The target was nicotinate-nucleotide adenylyltransferase from Chitinophagaceae.

Target sequence: MKKNISLTFSALLLFSGLSAFSQQVLPTVTITAGNYKYLGAASGADDAAPVQRLQRTAAAYDVKSSDYYEEDYENYFISFYLPAGRVLACYDNAGKILYTVERYEDVVLPAVVSKAVAERYPNWGITKDVYLVNYKEGSGQVGKKYKLVLQNGDKRIRIVTNEQGEIL

Starting minibinder: MSEDASEKVREVFDELREKKNDPDHEDPIEVDADLSPEEAVEFLRVFLEDYASEIDDELVVRGEGPGFLFENGRPSLPNSENIPLDE

Nothing was measured in the lab: every structure and every effect came from computational prediction.

## Step 1

Three changes were made to the binder: glutamate 49 to phenylalanine, arginine 74 to leucine and leucine 85 to glutamine. Predicted binding declined, so the starting design remained the baseline. Glu49 had formed a salt bridge with target Lys145, Arg74 had rested on target Tyr81, and Leu85 had occupied a largely hydrophobic patch. The variant could not be placed reliably, leaving the cause open.

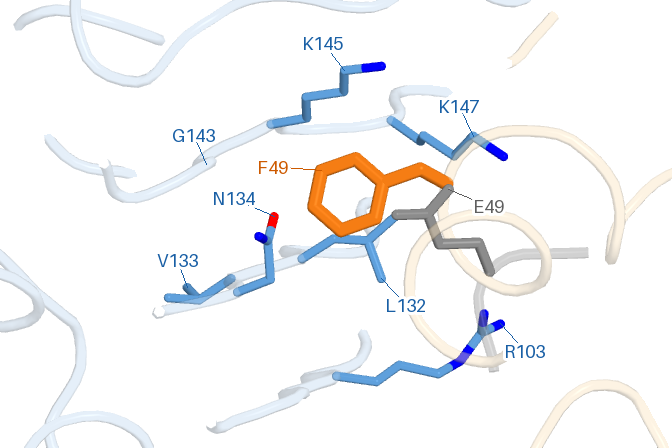
Glutamate 49 to phenylalanine near target Leu132, Lys145 and Lys147, with the old side chain gray, the new one orange and target residues blue. Dashes in these pictures mark polar contacts in a single prediction; only those that persist from model to model count as bonds in the text.

## Step 2

Changing phenylalanine 68 to lysine, serine 80 to glutamate and glutamate 87 to isoleucine produced weaker predicted binding. No dependable structure emerged, but Phe68 and Ser80 had both touched target Phe77, whose ring may have suited uncharged neighbors better.

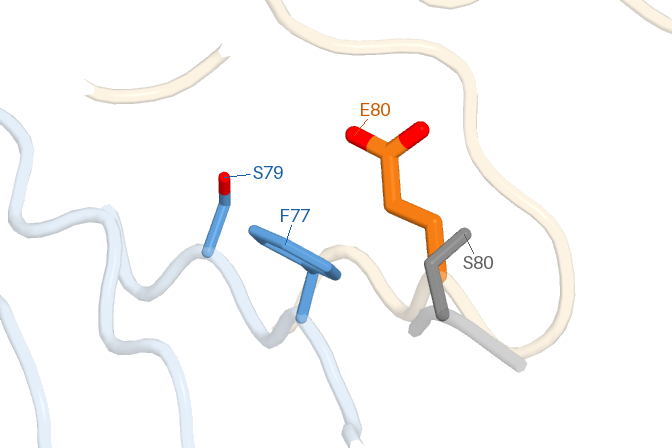
Serine 80 to glutamate beside target Phe77 and Ser79.

## Step 3

With glutamate 81 to methionine and leucine 85 to alanine, the binder was predicted to match the baseline. Met81 replaced hydrogen bonds to target Tyr61 and Ser66 with packing against Tyr61 and Ile78. Ala85 lost target Arg53 and Phe80 but kept its backbone hydrogen bond with Tyr81. Gains may have offset losses, and neither change was kept.

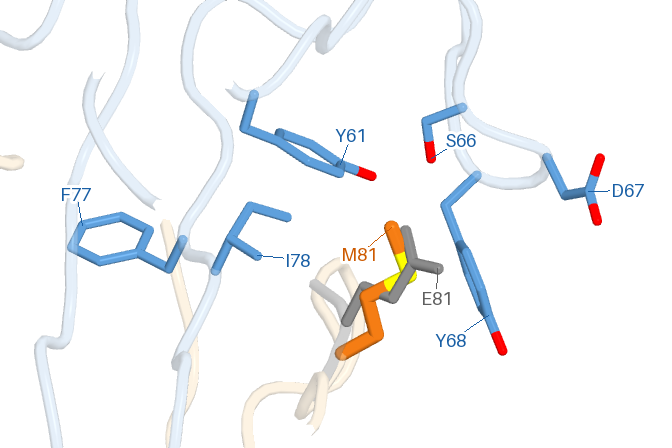
Glutamate 81 to methionine among target Tyr61, Ser66, Tyr68 and Ile78.

## Step 4

The changes were isoleucine 83 to arginine and proline 84 to lysine. The modelled hold on the target loosened. Ile83 had nestled among target Tyr61, Ile78 and Phe80, with Pro84 against target Tyr81. A charge in that hydrophobic cluster was plausibly costly, though the new geometry was uncertain.

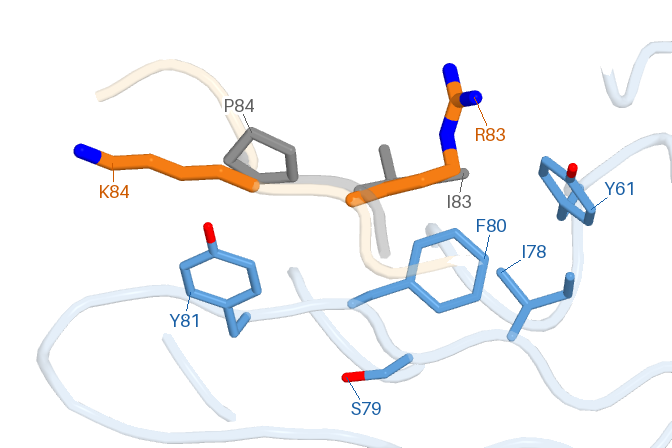
Isoleucine 83 to arginine and proline 84 to lysine near target Tyr61, Ile78, Phe80 and Tyr81.

## Step 5

Following phenylalanine 68 to leucine, the binder was expected to bind about as tightly as the baseline. The smaller leucine lost steady contact with target Phe77, suggesting that this aromatic pairing was dispensable. The baseline kept Phe68.

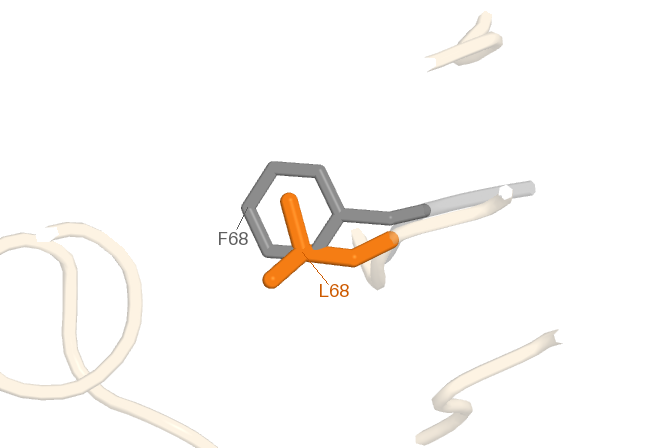
Phenylalanine 68 to leucine, with the old binder laid onto the new pose and no target residue close enough to draw.

## Step 6

One change was made, aspartate 50 to tryptophan, and predicted binding declined. Asp50 had only grazed target Lys147. Added bulk or lost negative charge could have mattered, but the variant's placement was too uncertain to tell.

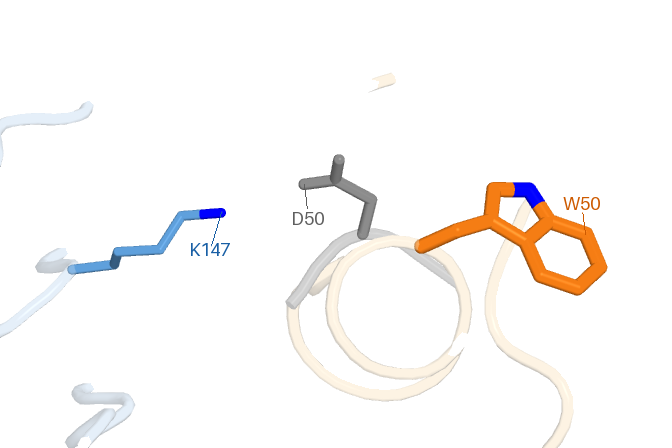
Aspartate 50 to tryptophan near target Lys147, with the variant laid onto the earlier pose.

## Step 7

Changing glutamate 49 to aspartate and alanine 52 to glutamate produced tighter predicted binding, and both entered the baseline. Ala52 had hardly reached target Arg103, whereas Glu52 lay against it and formed a salt bridge. Asp49 preserved the bridge to target Lys145. The added charge pair was a likely contributor, although neither change was tested alone.

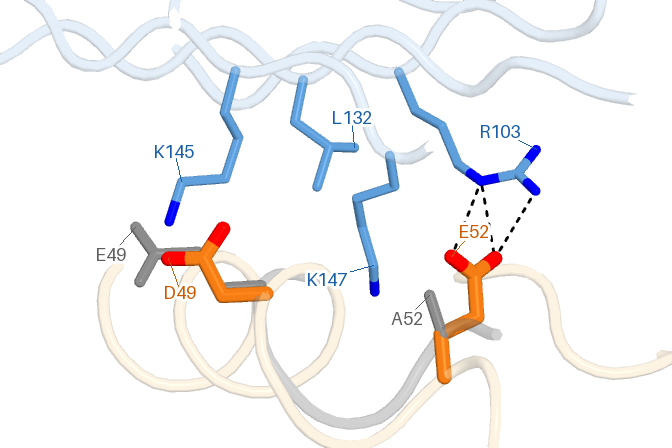
Glutamate 49 to aspartate and alanine 52 to glutamate near target Arg103, Lys145 and Lys147, with the old binder laid onto the new pose.

## Step 8

With aspartate 49 to glutamine and proline 84 to leucine, predicted binding was looser than the baseline's. The complex was poorly defined, but neutral glutamine could not have replaced the salt bridge from Asp49 to target Lys145. Replacing the proline against target Tyr81 may also have contributed.

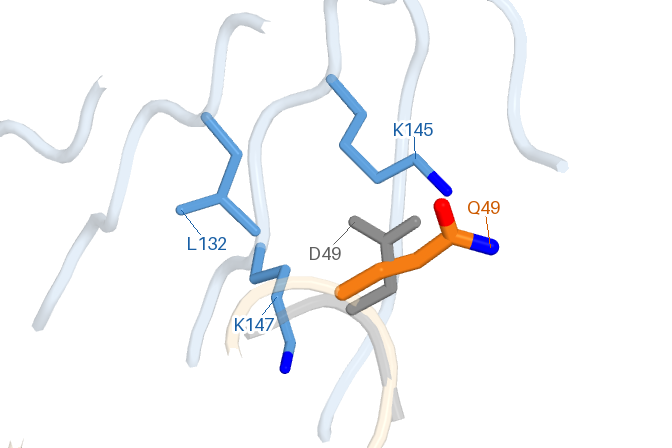
Aspartate 49 to glutamine near target Leu132, Lys145 and Lys147, with the variant laid onto the earlier pose.

## Step 9

The changes were glutamate 52 to glutamine, leucine 77 to alanine and leucine 85 to glutamine. The modelled hold became far looser. Together they removed the charge facing target Arg103, shortened a side chain touching target Phe77 and Leu88, and made the partner of target Leu54, Phe80 and Leu82 polar. No trustworthy structure resulted, and the effects could not be separated.

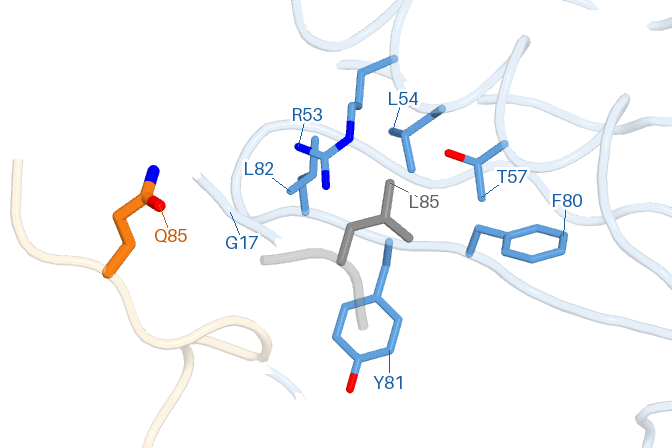
Leucine 85 to glutamine near target Leu54, Phe80 and Leu82, with the variant laid onto the earlier pose.

## Step 10

Following proline 84 to arginine, expected binding stayed about level, and the change was not kept. Arginine lay against target Tyr81 as proline had. This tolerance of positive charge pointed to position 83 as the likelier problem in step 4.

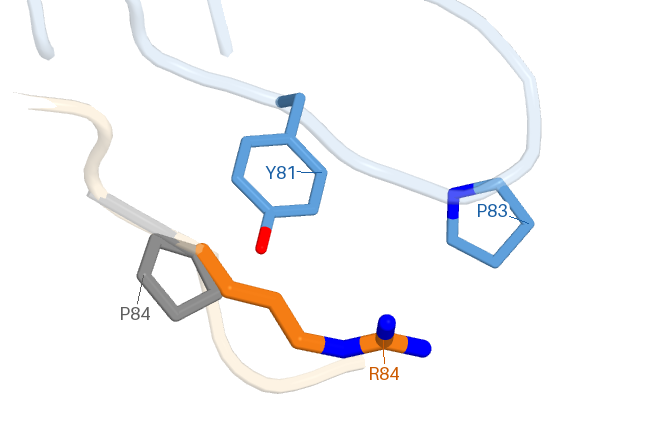
Proline 84 to arginine beside target Tyr81 and Pro83.

## Step 11

One change was made, valine 41 to methionine, and predicted binding improved. From the binder's second helix, valine had touched only target Tyr99. Methionine also reached target Phe77, Cys90, Thr100 and Val101, so its longer, flexible side chain probably filled this largely nonpolar surface better. Met41 joined the baseline.

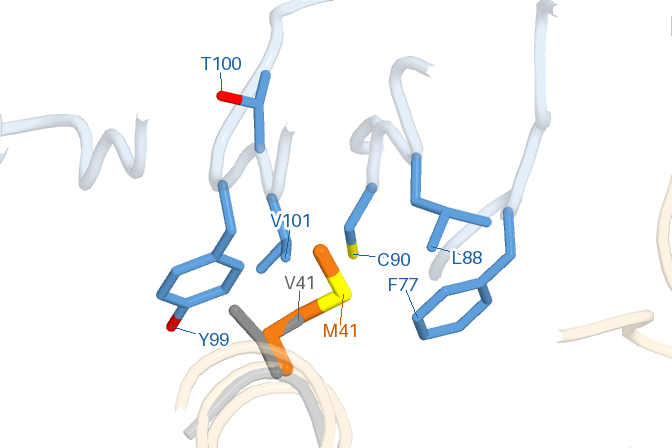
Valine 41 to methionine among target Phe77, Cys90, Tyr99 and Val101.

## Step 12

Changing aspartate 49 to glutamate, serine 53 to aspartate and leucine 59 to isoleucine left predicted binding essentially unaltered, and none was kept. The binder shifted, and Glu49 retained the salt bridge to target Lys145 but not one that Asp49 had by then formed with Lys147. Asp53 merely brushed target Arg103, and position 59 made no steady contact.

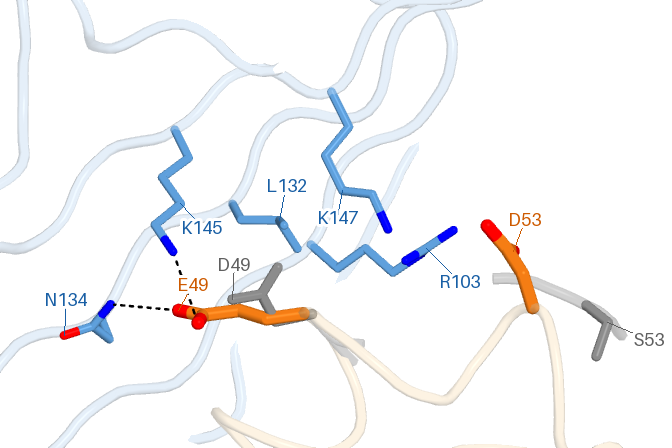
Aspartate 49 to glutamate and serine 53 to aspartate near target Arg103, Lys145 and Lys147.

## Step 13

With aspartate 49 to leucine and proline 66 to glutamate, predicted binding was far looser than the baseline's. Asp49 had paired with target Lys145 and Lys147, and Pro66 had touched target Phe77. Removing a charge beside lysines while adding one beside a ring was plausibly a double mismatch, though no reliable structure confirmed it.

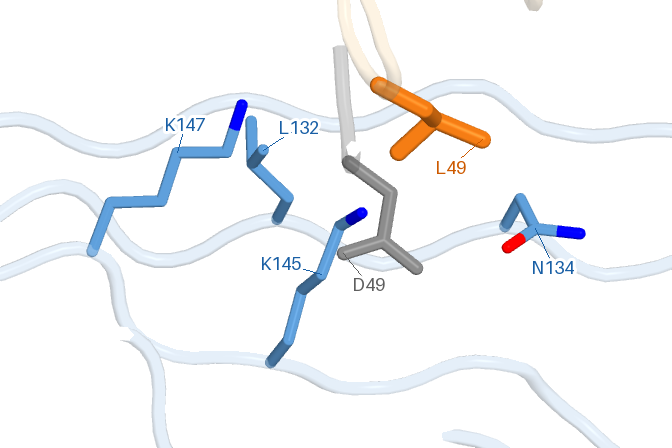
Aspartate 49 to leucine near target Leu132, Lys145 and Lys147.

## Step 14

The changes were serine 80 to isoleucine and proline 84 to isoleucine. The modelled hold became far looser. Ile80 touched target Phe77 and Ile78, but its loop lost backbone hydrogen bonds to target Tyr68. Ile84 still met target Tyr81. Branched bulk may have strained the loop, although the contacts did not explain so large a drop.

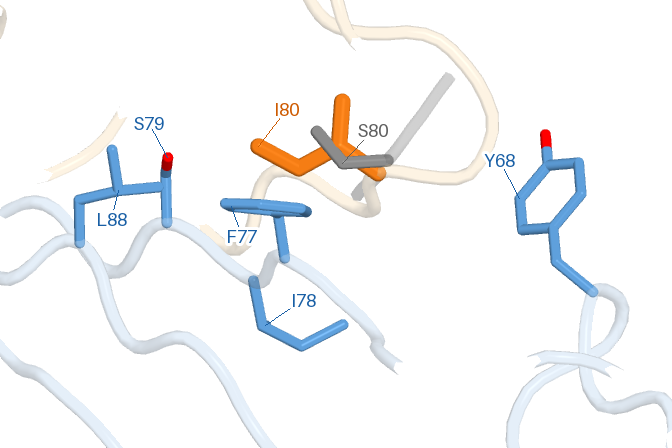
Serine 80 to isoleucine near target Tyr68, Phe77 and Ile78.

## Step 15

Following asparagine 82 to leucine, the binder was expected to bind less tightly. Leucine still touched target Ser79 but could not reproduce asparagine's hydrogen bond to it, suggesting that this strand position preferred a polar side chain.

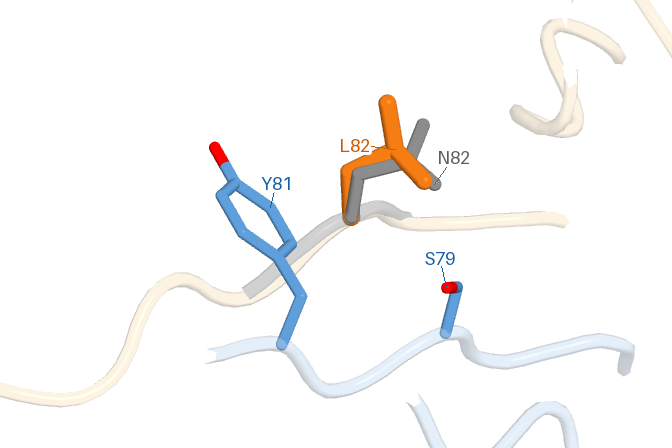
Asparagine 82 to leucine beside target Ser79 and Tyr81.

## Step 16

Two changes were made, serine 80 to valine and proline 84 to tyrosine, and predicted binding declined. Contacts with target Phe77 and Tyr81 survived, while position 80 lost its backbone hydrogen bond to target Tyr68. Branching at 80 was again suspect, but again position 84 had changed too.

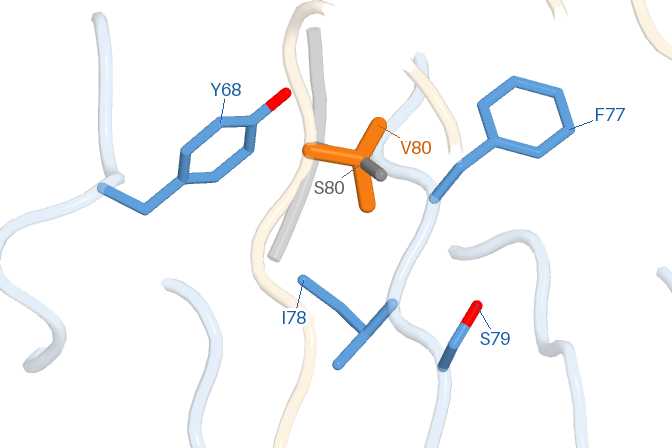
Serine 80 to valine near target Tyr68 and Phe77.

## Step 17

Changing asparagine 82 to leucine, isoleucine 83 to tryptophan and glutamate 87 to leucine produced weaker predicted binding. The binder sat differently, and all three positions lost steady contact, including the backbone pairing of position 83 with target Ser79 and Tyr81. Tryptophan may have been too large for isoleucine's site, though Leu82 had already been unfavorable alone.

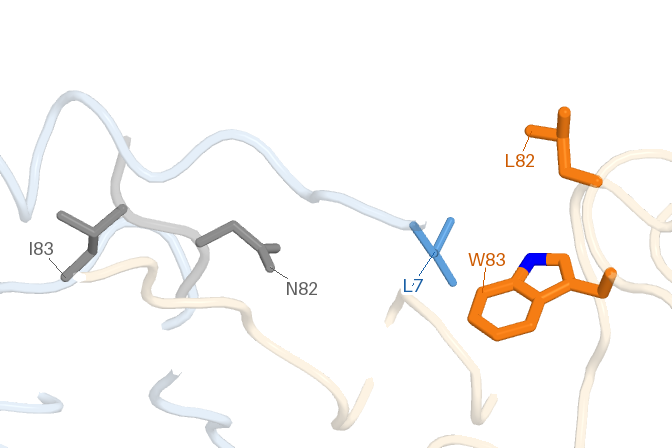
Isoleucine 83 to tryptophan and asparagine 82 to leucine with target Leu7, the old binder laid onto the new pose.

## Step 18

With aspartate 49 to glutamate, glutamate 58 to aspartate and asparagine 82 to aspartate, predicted binding was far tighter than the baseline's, and all three were kept. Asp82 exchanged the hydrogen bond to target Ser79 for a salt bridge with target Arg86. Glu49 lay along target Lys145 and paired with its charge, while position 58 made no steady contact. Since Glu49 had brought no evident gain in step 12, the new bridge was the likeliest explanation, though it was never isolated.

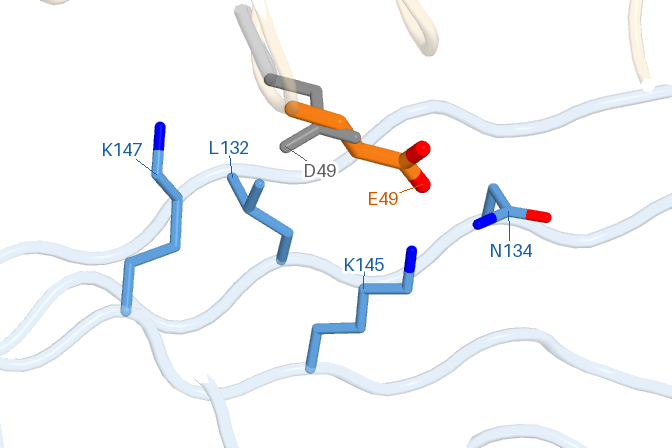
Aspartate 49 to glutamate near target Leu132, Lys145 and Lys147.

## What the predictions favored

Step 18 gave the best design, with far better predicted binding than the start. Its net changes were valine 41 to methionine, alanine 52 to glutamate, glutamate 58 to aspartate and asparagine 82 to aspartate.

Final sequence: MSEDASEKVREVFDELREKKNDPDHEDPIEVDADLSPEEAMEFLRVFLEDYESEIDDDLVVRGEGPGFLFENGRPSLPNSEDIPLDE

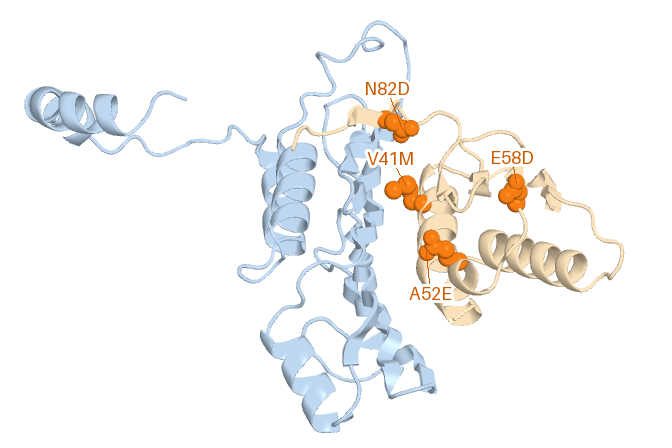
The final complex, with the target pale blue, the binder pale orange and side chains differing from the start as orange spheres.

Along the binder's second helix, the predictions favored a long hydrophobic side chain at 41, reaching target Phe77, Tyr99 and Val101, and acids at 49 and 52, facing target Lys145 and Arg103. Either aspartate or glutamate served at 49.

Binder residues 81 to 85 carried the other main part of the interface, pairing backbone to backbone with target Phe77, Ser79 and Tyr81. Here the favored design had an acid at 82 for target Arg86 and hydrophobic side chains at 83 and 85. Arginine was tolerated at 84, as was alanine at 85 alongside Met81.

The predictions argued directly against tryptophan at binder position 50 and leucine at 82. Less certainly, because the changes came in groups, they argued against removing the acids at 49 and 52, enlarging Ser80, placing charge or great bulk at 83, making 85 polar, or adding charges around target Phe77.